The target is a NusG-like N-terminal domain-containing protein from Nitrospirota, possibly just one domain of it. Its binding site brings together a helix, a strand and neighbouring loops, with hydrophobic side chains set among arginines.

Target sequence: MIPGYQKQKKPIERDEQIQEQVIETSTDCRWYALQTQSRHEKQVRDRLLAVGIEPLLPLGKQRRQWSDRKVWTTLPLFSGYCFANFAMTSSLAVLKTPGVVRIVGTMRPEPIPAEEIAVLQQLSSVNPMMEPWDYFAEGAWVEVIRGPLIGVRGQFVRRTSHHGLVIRSSLLQRAALIHIGSDEVAPEQ

Starting binder, a 64-residue minibinder with two helices: QKEEERILKAMRKRLDELFILIATASGEEREKLEKERDELEKIYRDRYFKYMQKVEAEEYNNKQ

In silico complex, binder last:
Amino acid sequence: MIPGYQKQKKPIERDEQIQEQVIETSTDCRWYALQTQSRHEKQVRDRLLAVGIEPLLPLGKQRRQWSDRKVWTTLPLFSGYCFANFAMTSSLAVLKTPGVVRIVGTMRPEPIPAEEIAVLQQLSSVNPMMEPWDYFAEGAWVEVIRGPLIGVRGQFVRRTSHHGLVIRSSLLQRAALIHIGSDEVAPEQ
Amino acid sequence: QKEEERILKAMRKRLDELFILIATASGEEREKLEKERDELEKIYRDRYFKYMQKVEAEEYNNKQ
Repeated sequence: MIPGYQKQKKPIERDEQIQEQVIETSTDCRWYALQTQSRHEKQVRDRLLAVGIEPLLPLGKQRRQWSDRKVWTTLPLFSGYCFANFAMTSSLAVLKTPGVVRIVGTMRPEPIPAEEIAVLQQLSSVNPMMEPWDYFAEGAWVEVIRGPLIGVRGQFVRRTSHHGLVIRSSLLQRAALIHIGSDEVAPEQ
Repeated sequence: QKEEERILKAMRKRLDELFILIATASGEEREKLEKERDELEKIYRDRYFKYMQKVEAEEYNNKQ
């Protein structure tokens, strides 16, 4: 760690080599959701990166009505939250970062499920068109078979002018609909 | 401390309520709610940080 100096082998394969000192590995780092001050998500992302903490802030595009015209704005997929990869020994450094309010969890910090983070990581390079969505809304289960989100599974929602894939965070109880075409998905078993 | 956890939980509940109220408010009412949220959030952040210092200290001692 110091982090990370040396992680060549898995510590579990034979328990015979229990060391007095627990050697921390990259697997001790977990992804957490950080609640941020309103409209500080991008600043928190940048500040975390500057202090060596890996951030993740998925963004999307939304059409907004300005007076008599529509414009595009880039907003966080989950407003008020930024994600970060760190070990709990770094939690105070995270909390000292301006704009960070807390680490999400029932009472103590809880890591985000790995499969949810994987989807958010794919999304972070895309900036899809998106809109807020009902966390509990249903749709047909599909898998993305084409484009930069290949392999992502989720519920597909058909709408008059566009279709979408629902992205959910179970810990945050939040969802977003990202625009995706019917030719980019296939029904899942 | 269990008492500190209760206090933090109560503050978080109010902050969650304010989030919902702000989302549906406009004009002067929204500004008042945002001010209340900002002030409570600062207090919460300071208390939460101190709470996390204790959590980290306990976790370190338990690993020794």

All structures and binding effects here are model predictions, and none is an experimental finding. Each step makes substitutions in the parent sequence, the best binder so far, and is compared with it.

## Step 1: Positions 5 and 48

What happens with E to I at position 5 and Y to D at position 48? The modelled interface deteriorates sharply, leaving no reliable pose. In the parent, E5 touches target M107, while Y48 lies against target L95 and R102 and hydrogen-bonds to the I103 backbone. A short, charged aspartate probably cannot replace that ring.

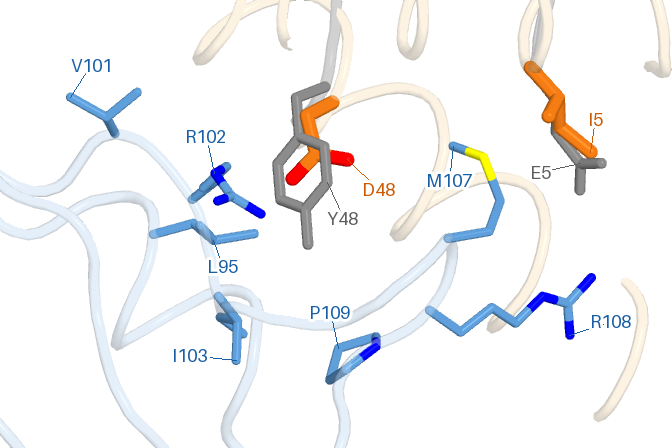
Y48D and E5I near target L95, R102, I103 and M107, with old side chains gray, new ones orange and target residues blue. In every panel, a dashed line is a polar contact in that particular model; the discussion ignores those that don't recur across predictions.

## Step 2: Keeping the charges

Do K to R at position 9 and E to D at position 41 matter? The binder is predicted to bind far more weakly. R9 still meets target M107, but the shorter D41 loses target V101, and binder E56 loses a hydrogen bond to target S91. Reach may matter even when charge is conserved.

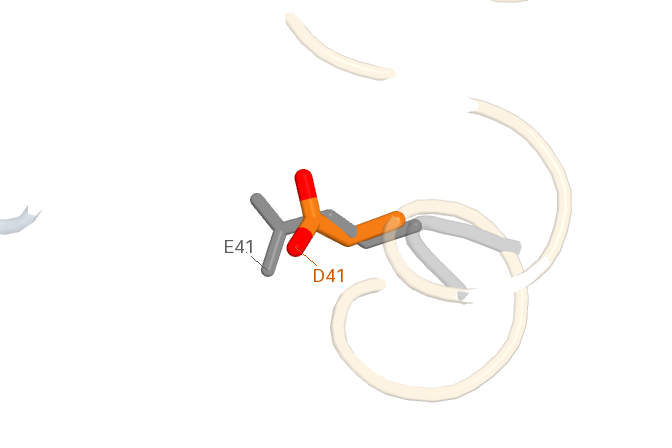
The E41D substitution in the binder.

## Step 3: Rings and shorter side chains

What about L to F at position 8, E to Y at 34, E to D at 41 and K to A at 63? The modelled interface deteriorates greatly, and the pose shifts. F8 keeps target M107, and positions 34 and 63 make no steady contact before or after. D41 only grazes target V101, again suggesting that it is too short.

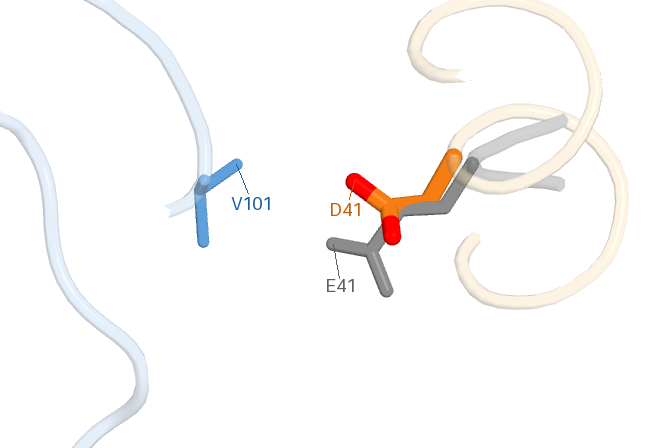
E41D beside target V101.

## Step 4: Along the strand

Can the binder take R to S at position 12, R to Y at 45, Y to L at 48 and Q to D at 53? Predicted binding is far weaker, and the model cannot place the binder with confidence. The parent's R12, R45 and Y48 hydrogen-bond to the target backbone at T106, V100 and I103, respectively. Replacing them together may remove too many anchors.

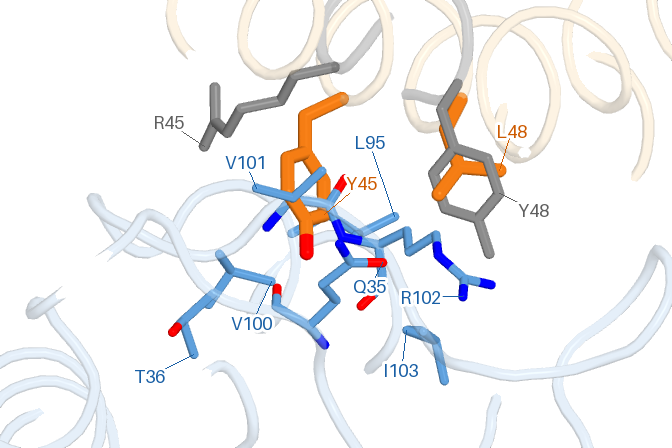
R45Y and Y48L near target L95 and V100 to I103.

## Step 5: Across both helices

What follows from L to H at position 8, R to I at 12, M to L at 52 and E to W at 56? The modelled interface deteriorates badly. L52 adds target S91 and L92 to methionine's contacts, but W56 trades hydrogen bonds with target S91 for contact with M88. The pose moves, and binder Y44 leaves target V101. New local contacts apparently cannot make up for the rearrangement.

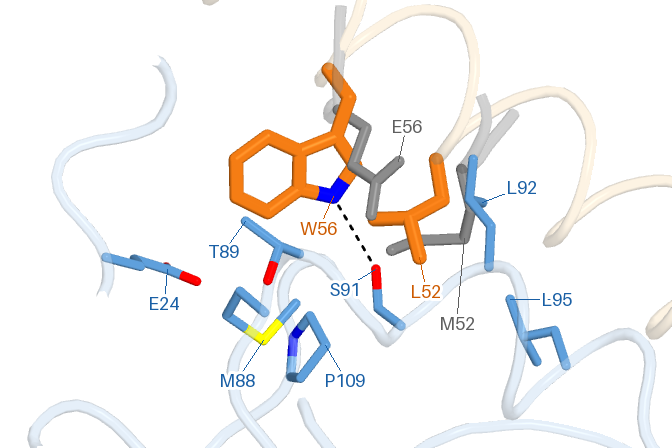
M52L and E56W near target M88, S91, L92 and L95.

## Step 6: Isoleucines

How about R to I at position 12 with V to I at 55? Predicted binding is essentially unchanged, so the parent stays. I12 still touches target R102, shedding both arginine's like-charge repulsion and its hydrogen bond to target T106, effects that may cancel. I55 meets target R108 just as valine does.

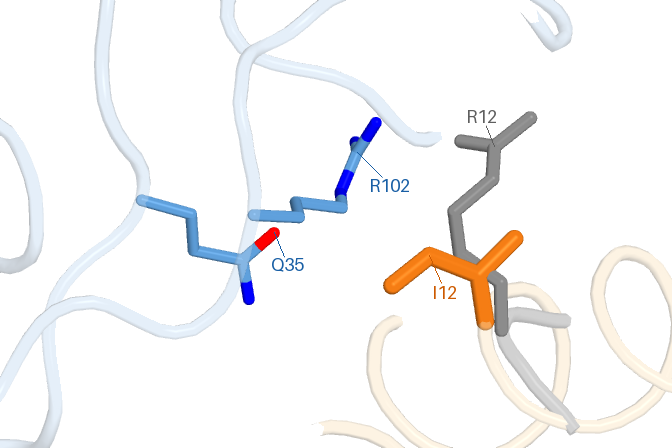
R12I beside target Q35 and R102.

## Step 7: A ring and an amide

Where do R to W at position 12 and M to Q at 52 lead? The binder is predicted to bind much more weakly, with no trustworthy pose. The parent's M52 rests on target L95 and P109, a nonpolar surface that probably suits glutamine poorly. Tryptophan may also crowd target R102.

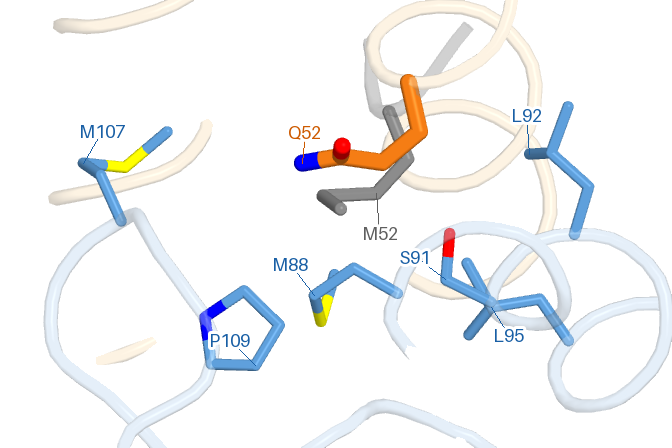
M52Q near target L92, L95 and P109.

## Step 8: Acids and aromatics

What comes of K to E at position 9, R to W at 37, Q to E at 53 and E to Y at 56? The modelled interface deteriorates. E53 and Y56 keep target L92, but Y56 lacks glutamate's hydrogen bonds to target S91, and W37 finds no steady partner. Binder positions 8, 9 and 51 all lose target M107, a plausible source of the decline.

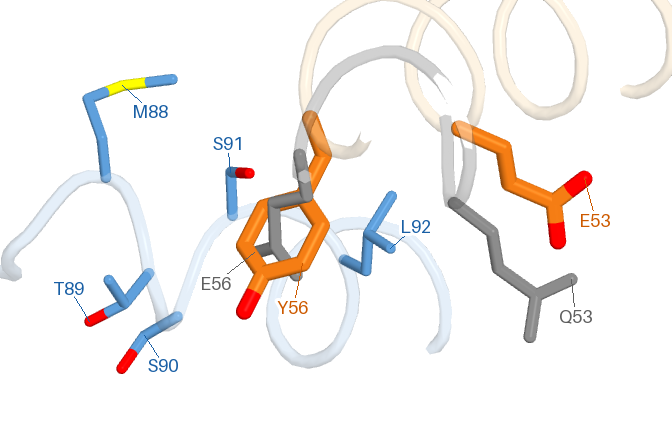
E56Y and Q53E near target T89, S91 and L92.

## Step 9: Positions 34 and 41

What do E to L at position 34 and E to K at 41 do? Much weaker binding is predicted. Position 34 stays out of contact, while the pose shifts and binder K41, Y44 and R45 all lose target V101. Lysine is long enough, so its reversed charge may be at fault near this arginine-rich site.

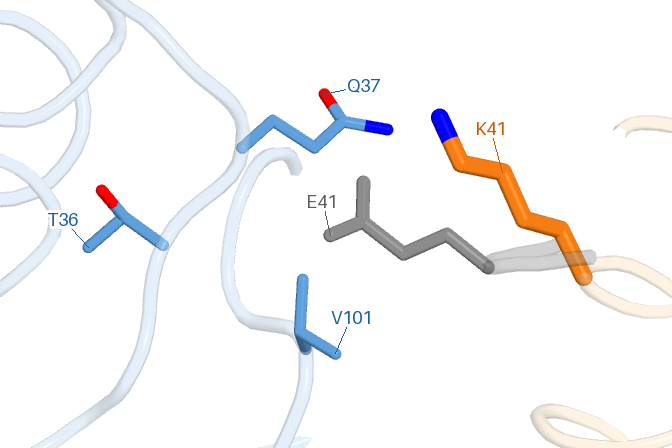
E41K near target T36, Q37 and V101.

## Step 10: Positions 12 and 53

And R to L at position 12 with Q to V at 53? The binder is predicted to bind more tightly, and this becomes the parent sequence. L12 lies against target R102 and R174 without arginine's repulsion, V53 keeps target L92, and binder R45 gains a hydrogen bond to the target T97 backbone. Isoleucine also removes the charge in step 6, with no net gain, so leucine's shape or V53 may contribute.

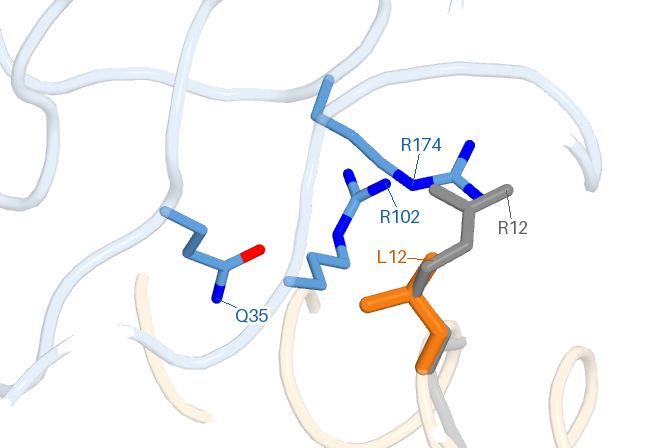
R12L beside target Q35, R102 and R174.

## Step 11: Methionine and alanine

What is the effect of R to M at position 45 and F to A at 49? The modelled interface deteriorates steeply. M45 keeps target V101 but cannot make arginine's hydrogen bonds to the backbone of target L95, T97 and V100. A49 scarcely reaches target L92 and L95, which phenylalanine covers. Both losses probably count.

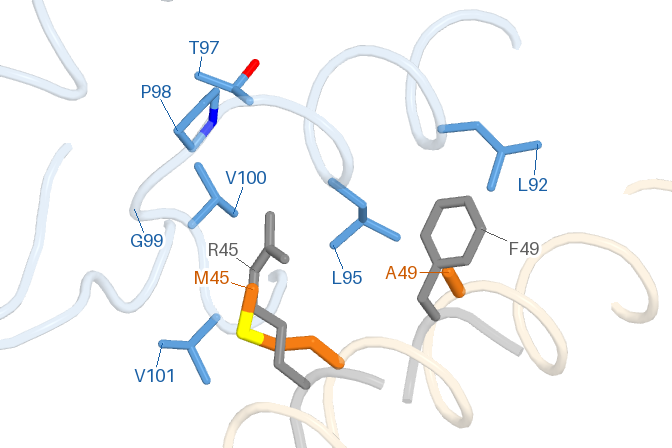
R45M and F49A near target L92, L95, T97, V100 and V101.

## Step 12: Along the second helix

Suppose we make E to Y at position 41, Y to F at 51, E to D at 56 and E to L at 59? The design is predicted to bind far more weakly, and its placement is uncertain. F51 lacks the hydroxyl for tyrosine's hydrogen bond to target R108, and L59 cannot keep glutamate's salt bridge there. Changing the parent's contacts with target V101 and S91 may add to the cost.

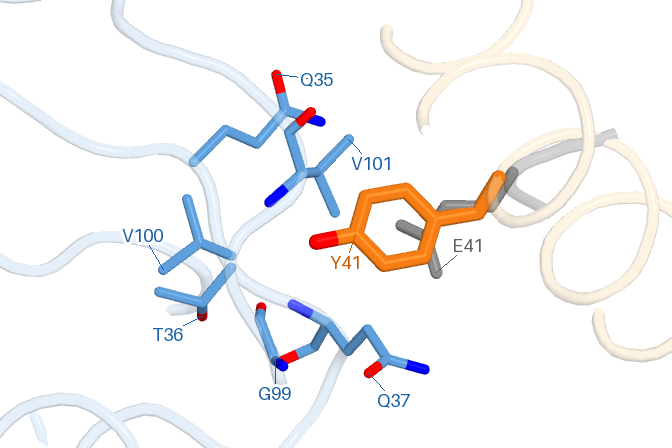
E41Y near target Q37 and V101.

## Step 13: Moving charges

How does the binder fare with R to E at positions 30 and 37, Y to R at 44 and E to Y at 56? The modelled interface deteriorates severely, and no dependable pose emerges. Although E30 removes a positive charge near target R39 and R159, R44 puts one where tyrosine lies on target V101 and R102. That could repel R102, though no substitution is tested alone.

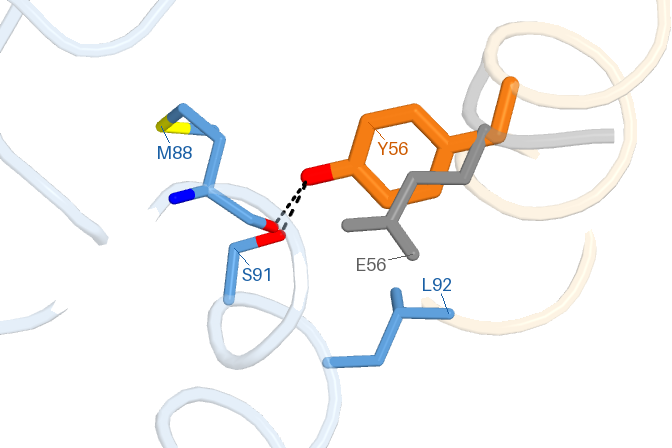
E56Y near target M88, S91 and L92.

## Step 14: Serine and valine

What if we try R to S at position 45 and M to V at 52? Predicted binding weakens greatly. Of arginine's backbone hydrogen bonds, S45 keeps only the one to target V100. V52 touches target L92 and L95 but loses P109. Both side chains seem too short to span the surface.

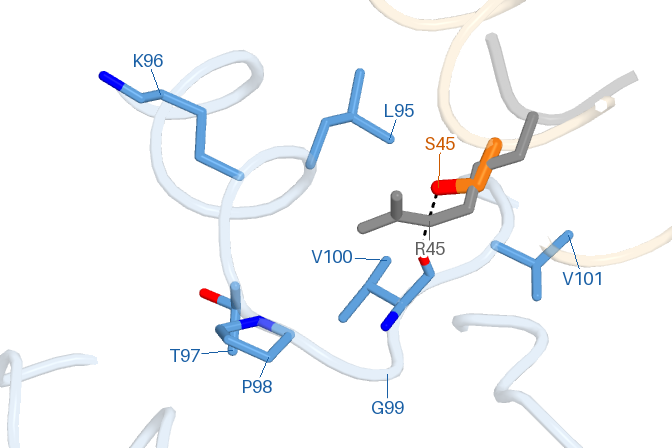
R45S near target L95, T97, V100 and V101.

## Step 15: Histidines and branched chains

What results from L to H at position 12, T to H at 24, Y to I at 51 and V to L at 53? A large deterioration of the modelled interface leaves the pose unresolved. H12 puts a polar ring where leucine meets target R102 and R174, and I51 removes the tyrosine that contacts target M107 and R108. Either could be responsible.

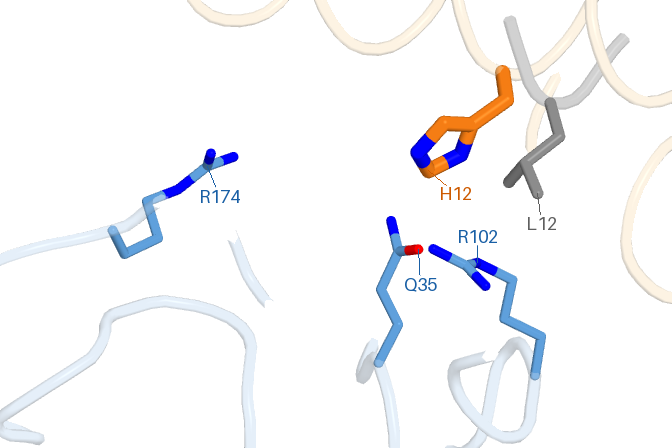
L12H beside target Q35, R102 and R174.

## Step 16: Facing the target helix

What should we expect from I to K at position 20, M to F at 52, V to E at 53 and E to Y at 56? The modelled interface improves greatly, and this design becomes the parent sequence. F52 keeps target L95 and P109 and adds M88, S91, L92 and I103. Y56 exchanges target S91 and L92 for M88 and R108, E53 stays on target L92, and K20 gives up target A175. Since E53 and Y56 also appear in the weaker step 8, F52 is the likeliest contributor, though it is not isolated.

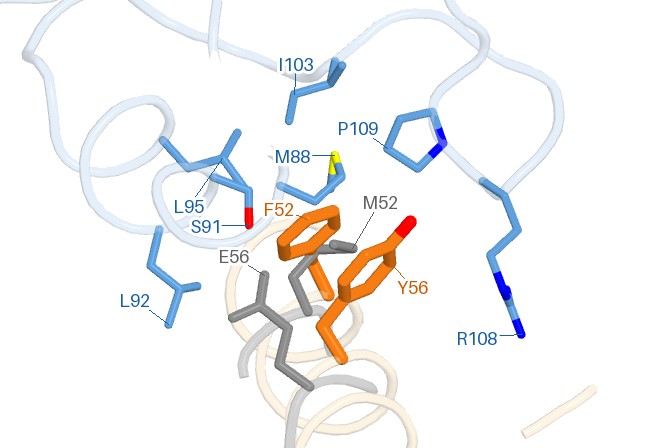
M52F and E56Y near target M88, L92, L95, I103, R108 and P109.

## Step 17: Positions 19 and 56

Do F to R at position 19 and Y to V at 56 change things? The modelled interface holds about level, and the parent is retained. R19 replaces phenylalanine's contact with target R174 by a nearby like charge, while V56 keeps target R108 but loses M88. Neither ring appears essential in this setting.

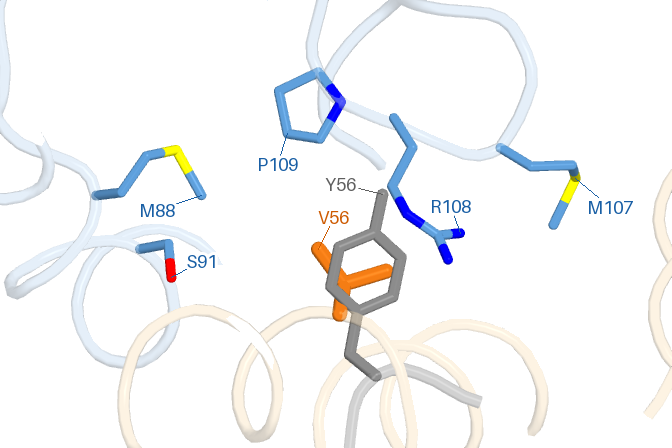
Y56V near target M88 and R108.

## Step 18: Positions 9, 42, 45 and 56

What happens with K to A at position 9, K to L at 42, R to F at 45 and Y to E at 56? The binder is predicted to bind far more weakly, without a credible pose. Phenylalanine cannot supply R45's hydrogen bonds to the target backbone, a likely cause. The parent's K9 and Y56 contacts, with target M107, M88 and R108, are also at stake.

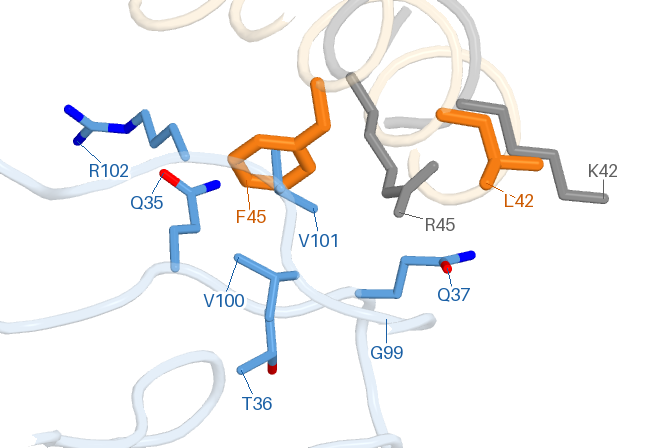
R45F and K42L near target Q37, V100 and V101.

## What this target wants

The best design comes from step 16. It has a confidently modelled interface and is predicted to bind far more tightly than the start, carrying L12, K20, F52, E53 and Y56 as its substitutions.

Final binder: QKEEERILKAMLKRLDELFKLIATASGEEREKLEKERDELEKIYRDRYFKYFEKVYAEEYNNKQ

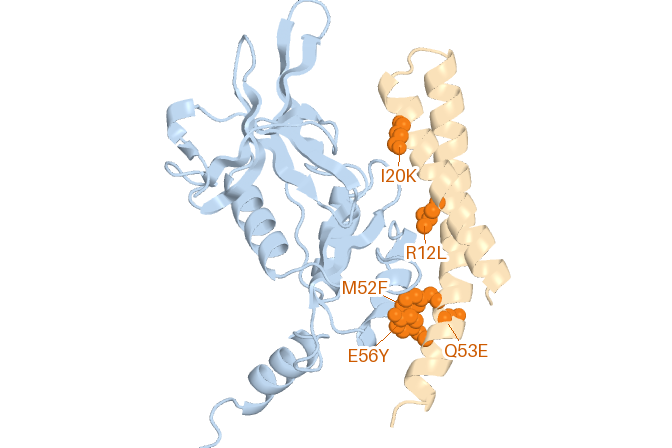
The final complex, with the target pale blue, the binder pale orange and side chains that differ from the start as orange spheres.

The predictions favor an aromatic face on the binder's second helix: Y44 on target V101 and R102, Y48 on L95 and R102, F49 on L92 and L95, Y51 on M107, and F52 among M88, L95, I103 and P109. Around it, they favor binder R45 for hydrogen bonds to the target backbone, E41 for reaching target Q37 and S38, and L12 against target R102. Binder D16, D38 and E59 pair with target R174, R39 and R108, respectively, while positions 19 and 56 seem more tolerant.

The predictions disfavor replacing binder E41 or R45, shrinking the aromatic side chains of that face, or putting a small or polar residue at position 52. Because substitutions always come in groups here, each preference for a single position remains an inference.